The starting design is an antibody Fv modelled against the ABM domain of Sll1783, an uncharacterized protein from Synechocystis sp. It sits across a mostly helical surface, using all three heavy chain (HC) CDR loops and the third light chain (LC) loop. Every structure and effect on binding here is a model's prediction, a reasonable guess rather than a measurement.

Target: IVVAGNIKVKPDKKEEFIALSQTFIEPSRSEPGCISYSFYEDETEDNSFLFFEVWRNRAALDYHFQTPYFHEFVEKSPDLLAKPAEIKI

Starting design: VH: EVQLVQSGAEVKKPGSSVKVSCKASGGTFLKSKFSWVRQAPGQGLEWMGAILLFYGYANYAQKFQGRVTITADESTSTAYMELSSLRSEDTAVYYCARYLFGKEPYEYWGQGTLVTVSS VL: NFMLTQPHSVSESPGKTVTISCTRSSGSFEDDNVQWYQQRPGSAPTTVIYEDDKRPSGVPDRFSGSIDSSSNSASLTISGLKTEDEADYYCQSYDRSAGAFVFGGGTKLTVL

This is the structural model for those sequences.
Amino acid sequence: IVVAGNIKVKPDKKEEFIALSQTFIEPSRSEPGCISYSFYEDETEDNSFLFFEVWRNRAALDYHFQTPYFHEFVEKSPDLLAKPAEIKI
Amino acid sequence: EVQLVQSGAEVKKPGSSVKVSCKASGGTFLKSKFSWVRQAPGQGLEWMGAILLFYGYANYAQKFQGRVTITADESTSTAYMELSSLRSEDTAVYYCARYLFGKEPYEYWGQGTLVTVSS
Amino acid sequence: NFMLTQPHSVSESPGKTVTISCTRSSGSFEDDNVQWYQQRPGSAPTTVIYEDDKRPSGVPDRFSGSIDSSSNSASLTISGLKTEDEADYYCQSYDRSAGAFVFGGGTKLTVL
């Protein structure tokens, strides 16, 4: 299963968002159900990011959504975004 | 204060569908996961599925896959559960439960909605 | 996939302590959180324990949760029993292989 999350952050929140995101990349990659987990910055559009994730199945993705670091992301990230995240699964 | 108010009781015929609503107040709606749990008369609790609002992602128990649809409407702060192809064994009280991501991450429950399936 | 087994009923006198067990048929509780819910007659469930042993605000500290890895079981312990504690109690945990939550069958607590 592929998850693509397109995110645009508030200009003054970019460093905070990068710091938050970096806290869960390695834990996410270490999950048994994670095939890959990547975080990119768009070099052509300021404050724009892509999460590109590949999960073995729906159960693996559902497990990821139960983790403490995912809960922290859902708690904190909405206040950092310039607009609602665009997420495709 | 977190509150969940569900729609009223319904009587349905076999083969029809029901859509139960769950209006939420308190907290940030987008920071929610809504679960749907049913309880047949004299029986225990049965998890049906959930929707994670931030991702717009719903998952369902295998038993209900293909018959249940869980959705949400941010503009009205309301979650929905629709169950199709109703049978008499679907007679139950249907509960919504809201998990609000934050400092005290536990579920708040609605009052329940009785759905009776009879001819 | 697993089942959560609870005793059908337990009873105890006011002021005493009761423990309600929740045994997982396969896999380990160590990897998944356990929740406990109280349901009084005619009422919706309410959360009394989350994340194995944590209490929601407003839940008395006489409610406690624990995990015993050796028996692969969770326990809800209620000390200083009160008549208002008479209810059905359900444990819940996550089934990683199914991507779904599972409830125990429920335990009816009678306070004599």

Antibody residues carry HC or LC and are numbered sequentially along each chain; unprefixed residues belong to the target. HC Leu52, HC Phe54, HC Tyr55 and HC Tyr57 cover a hydrophobic patch that includes Phe65, Phe70, Val74 and Ile87. HC Lys31 pairs with Asp79, CDR-H3 meets His71, and CDR-L3 lies along Asp62, Tyr63 and Gln66. Each mutant is built from and compared with the best design so far, called the parent.

What does LC Tyr94Phe do? The tyrosine rests against Asp62, Tyr63 and Gln66 and hydrogen bonds to the Tyr63 backbone.

Result: The mutant is predicted to bind better and becomes the parent. Phenylalanine keeps the same neighbors without the hydrogen bond, suggesting that the hydroxyl is dispensable. Elsewhere, HC Phe54 gains contact with Leu81.

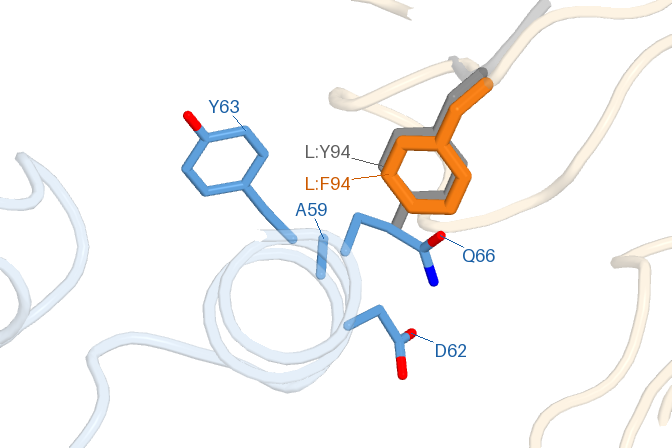
LC Tyr94Phe, with the old side chain in gray, the new in orange, and target Ala59, Asp62, Tyr63 and Gln66 in blue. Only one of the repeated predictions is pictured each time, with dashes for its possible hydrogen bonds; some don't hold up in repeat predictions, and the text doesn't count them.

How does HC Tyr57Gln/LC Ser97Phe fare? The tyrosine hydrogen bonds to Arg58 and Asp62 and lies against Leu61, Phe65 and Ile89, while the serine grazes Ala59.

Result: Predicted affinity is lower. Glutamine retains only Ile89, and the phenylalanine stays peripheral. Losing a ring that spans polar and hydrophobic surface is the likely cost.

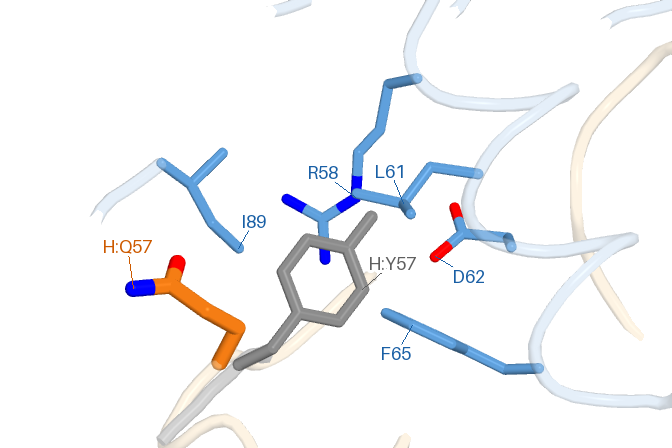
HC Tyr57Gln beside target Arg58, Leu61, Asp62, Phe65 and Ile89.

What happens with HC Gly102Tyr/LC Gly99Asn? The HC glycine skims Glu75, and the LC glycine skims Ala59 and Asp62.

Result: The pair is predicted to diminish binding greatly. The antibody cannot be placed reliably, so contacts offer no explanation and neither mutation can be singled out.

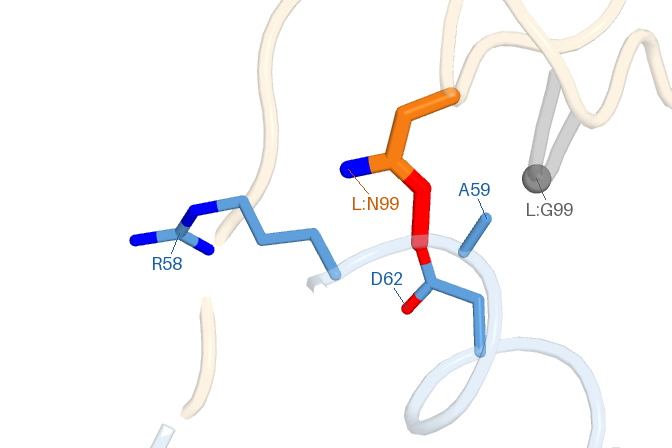
LC Gly99Asn near target Arg58, Ala59 and Asp62.

What if LC Phe94Leu replaces the ring lying on Asp62, Tyr63 and Gln66?

Result: This mutant is predicted to bind far worse. Leucine reaches only Gln66, and HC Tyr57 loses its hydrogen bond to Arg58. Leucine probably gives up the ring's coverage without offering a polar interaction in return.

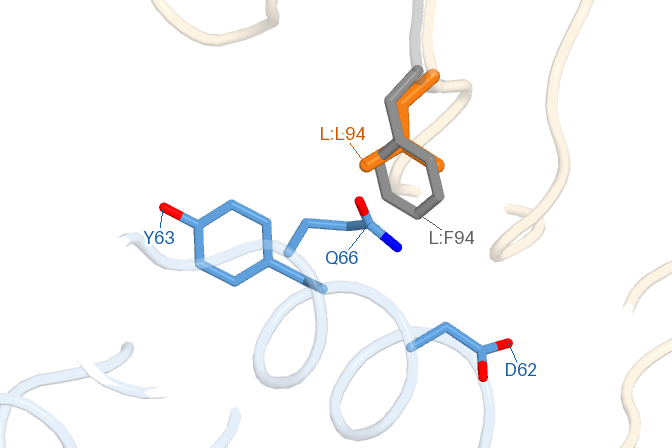
LC Phe94Leu with target Asp62, Tyr63 and Gln66.

How about HC Leu30Ile/HC Gly102Thr? The leucine, in CDR-H1, has no consistent target contact, and the glycine only brushes Glu75.

Result: The pair is expected to enhance affinity, and both mutations carry forward. Isoleucine meets Pro78, and the threonine backbone hydrogen bonds to His71. HC Lys103 also gains a salt bridge to Glu75, and HC Pro105 settles against His71. The loops may be better seated, though the credit cannot be divided.

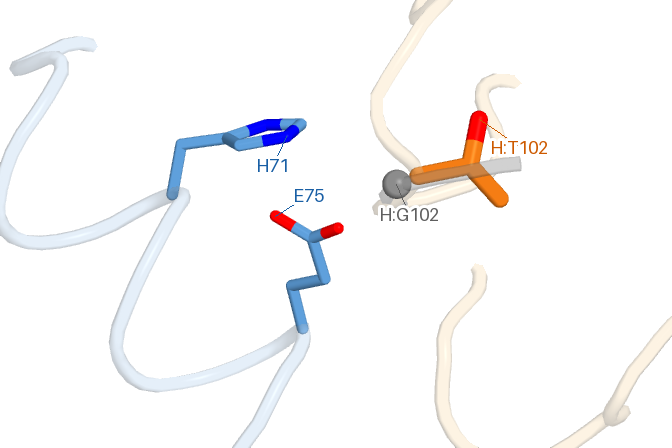
HC Gly102Thr with target His71 and Glu75.

What comes of HC Phe101Tyr, which adds a hydroxyl to the CDR-H3 ring touching His71, Val74 and Glu75?

Result: It is predicted to be neutral, and the parent stays. The ring keeps those contacts, so the hydroxyl seems to add little.

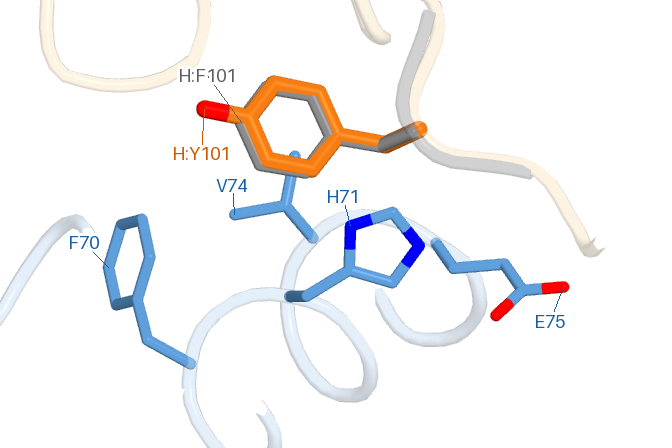
HC Phe101Tyr beside target Phe70, His71, Val74 and Glu75.

How does HC Lys103Tyr affect things, given the lysine's salt bridge to Glu75?

Result: Predicted affinity is about the same. A backbone hydrogen bond to Glu75 replaces the bridge, suggesting that this charge is optional.

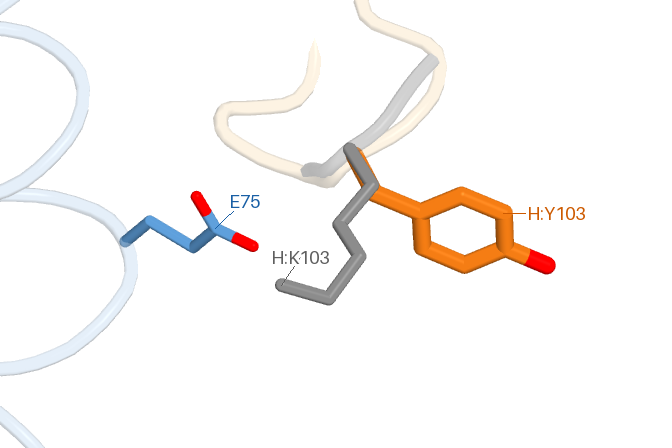
HC Lys103Tyr next to target Glu75.

What if LC Phe94Asn puts a small polar group where the ring meets Asp62, Tyr63 and Gln66?

Result: The mutant is predicted to bind about as well as the parent. Asparagine hydrogen bonds to Gln66, perhaps offsetting lost packing in a way leucine cannot, although the two were tried in different parents.

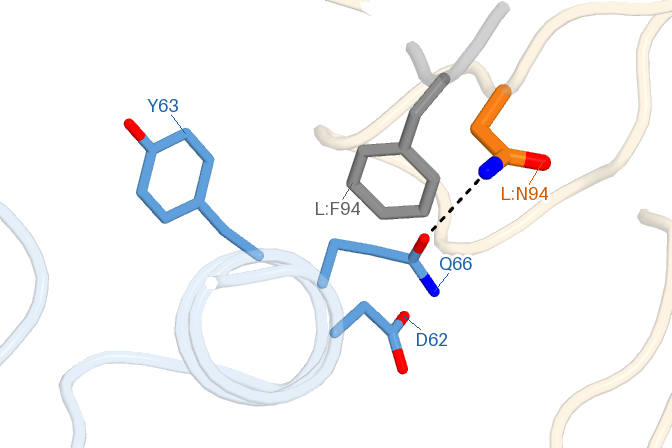
LC Phe94Asn with target Asp62, Tyr63 and Gln66.

What does LC Ala98Thr do at a position that only grazes Ala59?

Result: It is predicted to boost binding slightly and joins the parent. Threonine lightly touches Ala59 and Asp62, too little to explain the gain clearly.

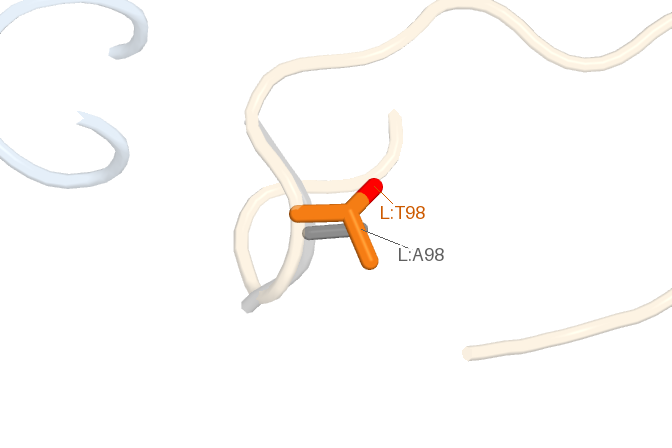
LC Ala98Thr, with no target residue close enough to draw.

How does LC Ser97Phe behave alone, replacing the serine at the edge of Ala59?

Result: Affinity is expected to stay about level. The ring hardly reaches Ala59 either. This points to HC Tyr57Gln as the likely source of the earlier pair's loss.

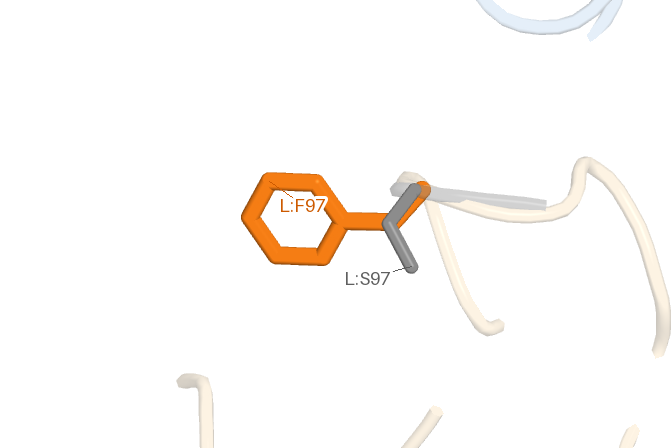
LC Ser97Phe, with no target residue within drawing distance.

What about HC Pro105Leu, where proline rests against His71?

Result: The mutation is predicted to be deleterious. Leucine still touches His71, so the contacts do not explain the loss. Proline's rigidity may help shape CDR-H3.

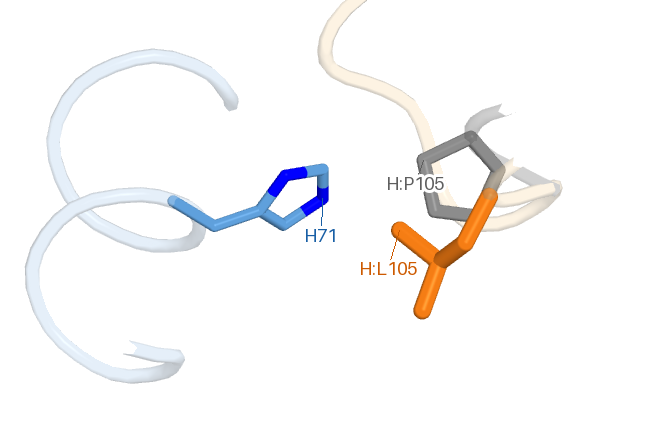
HC Pro105Leu beside target His71.

What follows from HC Phe54Ala? This CDR-H2 ring contacts Phe73, Val74, Pro78, Leu81, Ala85 and Ile87.

Result: Predicted affinity hardly moves. Alanine just brushes Val74 and Ile87, and the contacts leave it unclear why so much packing can be spared. A well-connected residue need not be essential.

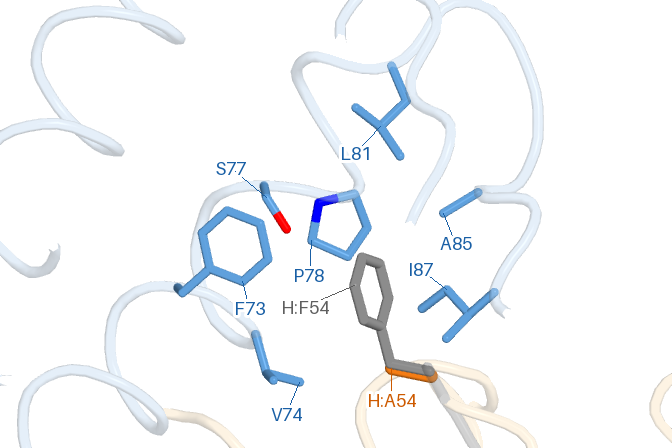
HC Phe54Ala among target Phe73, Val74, Pro78, Leu81, Ala85 and Ile87.

How does LC Phe94Tyr/LC Phe101Trp fare? Both original rings touch Gln66, and LC Phe94 also meets Asp62 and Tyr63.

Result: The pair is predicted to be neutral. Both new rings stay on Gln66, and tyrosine hydrogen bonds to the backbones of Asp62 and Tyr63. There appears to be room for larger aromatics.

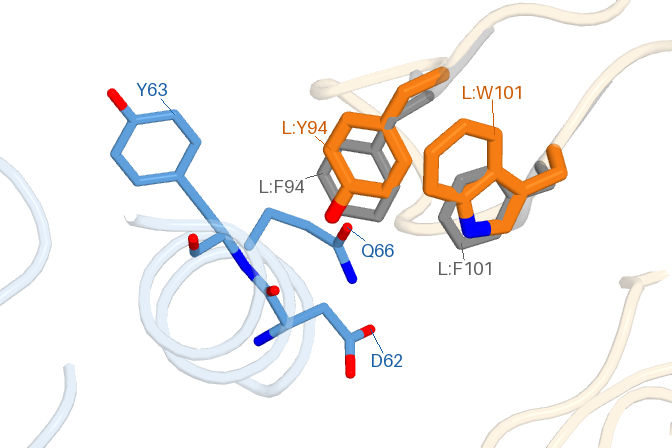
LC Phe94Tyr/LC Phe101Trp with target Asp62, Tyr63 and Gln66.

What happens with HC Lys31Leu/LC Arg96Tyr? The lysine forms a salt bridge with Asp79, hydrogen bonds to the Glu75 backbone and lies along Glu75 and Pro78. The arginine leans on Tyr63.

Result: The pair is expected to reduce affinity sharply. Leucine touches Val74 and Pro78 but makes neither polar interaction, while tyrosine keeps Tyr63 and adds Gln66. The missing lysine is a plausible cause, though this mutant does not isolate it.

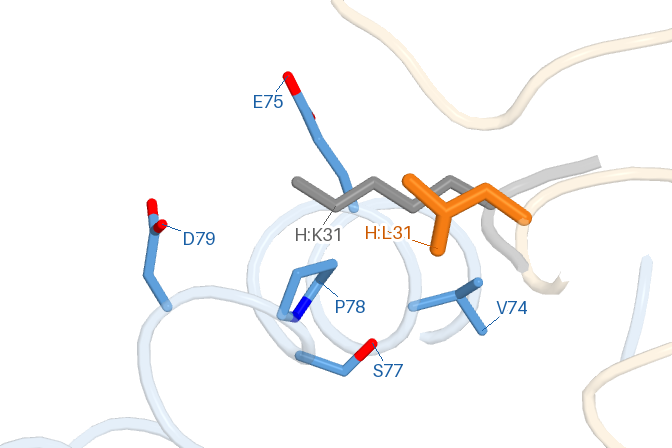
HC Lys31Leu near target Val74, Glu75, Pro78 and Asp79.

What does LC Phe94Tyr do alone, restoring the starting residue where phenylalanine meets Asp62, Tyr63 and Gln66?

Result: Binding is predicted to be essentially unchanged. Tyrosine touches Gln66 and bonds to the Asp62 and Tyr63 backbones. Phenylalanine's earlier advantage may depend on the surrounding sequence.

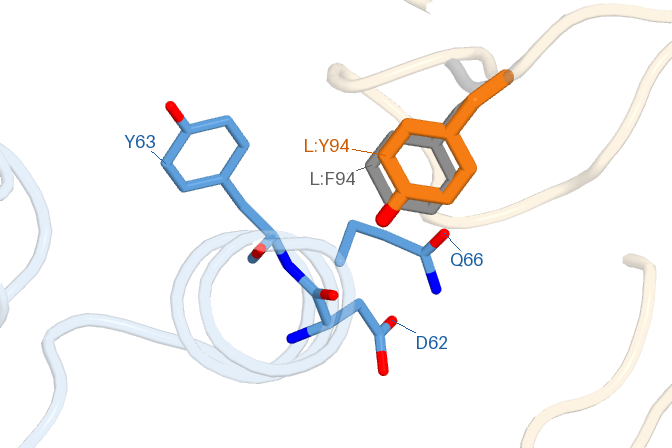
LC Phe94Tyr beside target Asp62, Tyr63 and Gln66.

How about HC Thr102His, at the residue whose backbone hydrogen bonds to His71?

Result: This mutant is predicted to bind much like the parent. The bond persists, presumably because it does not use the side chain.

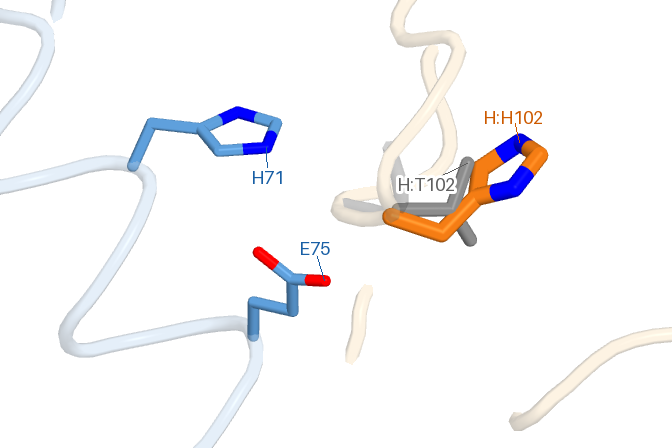
HC Thr102His with target His71 and Glu75.

What comes of HC Phe101Lys/LC Arg96Val? The ring lies against His71, Val74 and Glu75, and the arginine against Tyr63.

Result: Predicted affinity is far lower. Valine keeps Tyr63, while lysine touches His71 and Glu72. HC Tyr99 and HC Thr102 lose their hydrogen bonds to His71, and HC Pro105 loses its contact there. Disruption of CDR-H3 seems likely, but either mutation could contribute.

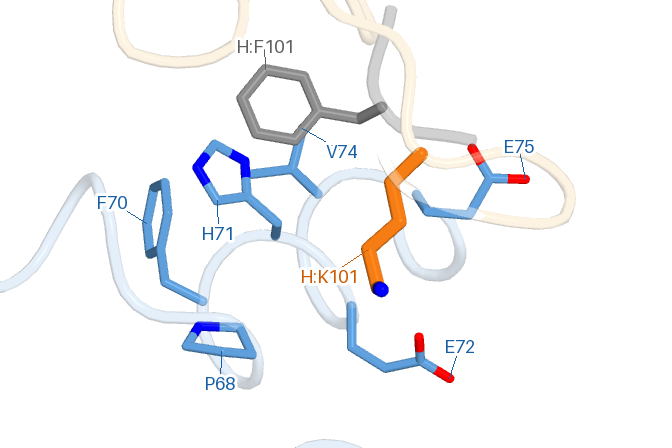
HC Phe101Lys near target His71, Glu72, Val74 and Glu75.

What if HC Lys31Phe alone replaces the lysine that engages Glu75, Pro78 and Asp79?

Result: It is predicted to be strongly deleterious. The ring rests on Ser77 and Pro78, the salt bridge and hydrogen bond vanish, and HC Ile30 and HC Phe54 lose Pro78. Hydrophobic contact apparently cannot replace a positive charge at this acidic spot.

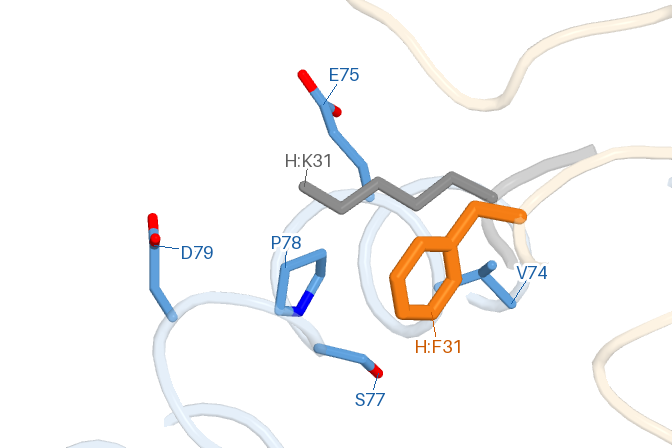
HC Lys31Phe with target Glu75, Ser77, Pro78 and Asp79.

What does HC Lys33Thr do, where the lysine only skims Gln66?

Result: The mutation is predicted to be neutral. Threonine makes no consistent target contact, and the lysine probably contributes little directly.

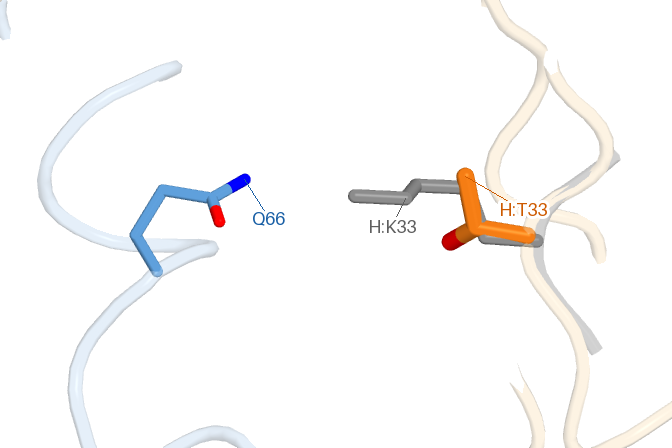
HC Lys33Thr near target Gln66.

The best design carries HC Leu30Ile/HC Gly102Thr/LC Tyr94Phe/LC Ala98Thr and is predicted to bind far better than the start.

Final design: VH: EVQLVQSGAEVKKPGSSVKVSCKASGGTFIKSKFSWVRQAPGQGLEWMGAILLFYGYANYAQKFQGRVTITADESTSTAYMELSSLRSEDTAVYYCARYLFTKEPYEYWGQGTLVTVSS VL: NFMLTQPHSVSESPGKTVTISCTRSSGSFEDDNVQWYQQRPGSAPTTVIYEDDKRPSGVPDRFSGSIDSSSNSASLTISGLKTEDEADYYCQSFDRSTGAFVFGGGTKLTVL

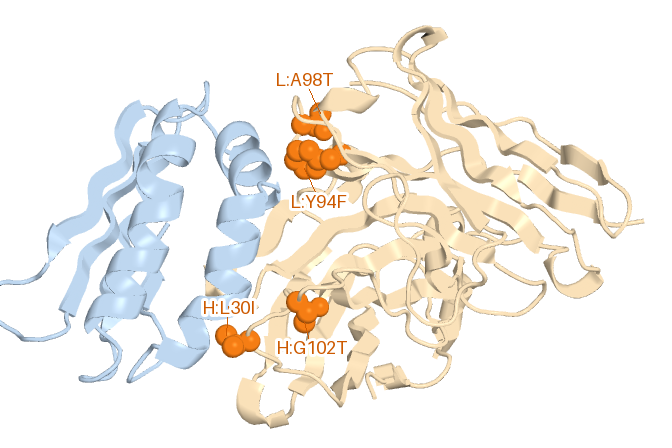
The final complex, with the target in pale blue, the antibody in pale orange and side chains that differ from the start as orange spheres.

Against this target, the predictions favor a lysine at HC 31 facing Asp79, a tyrosine at HC 57 spanning Asp62 and its hydrophobic neighbors, and a CDR-H3 gathered around His71. That loop does well with HC Tyr99, an aromatic at HC 101, threonine or histidine at HC 102 and proline at HC 105, accompanied by HC Ile30 against Pro78. At LC 94, they favor an aromatic ring or an asparagine that can bond to Gln66, and at LC 98 threonine has a slight edge.

HC 33, HC 54, HC 103 and LC 97 each tolerate the substitution tried. The predictions argue against hydrophobic residues at HC 31, glutamine at HC 57, and leucine at LC 94 or HC 105, as well as the pairs HC Gly102Tyr/LC Gly99Asn and HC Phe101Lys/LC Arg96Val.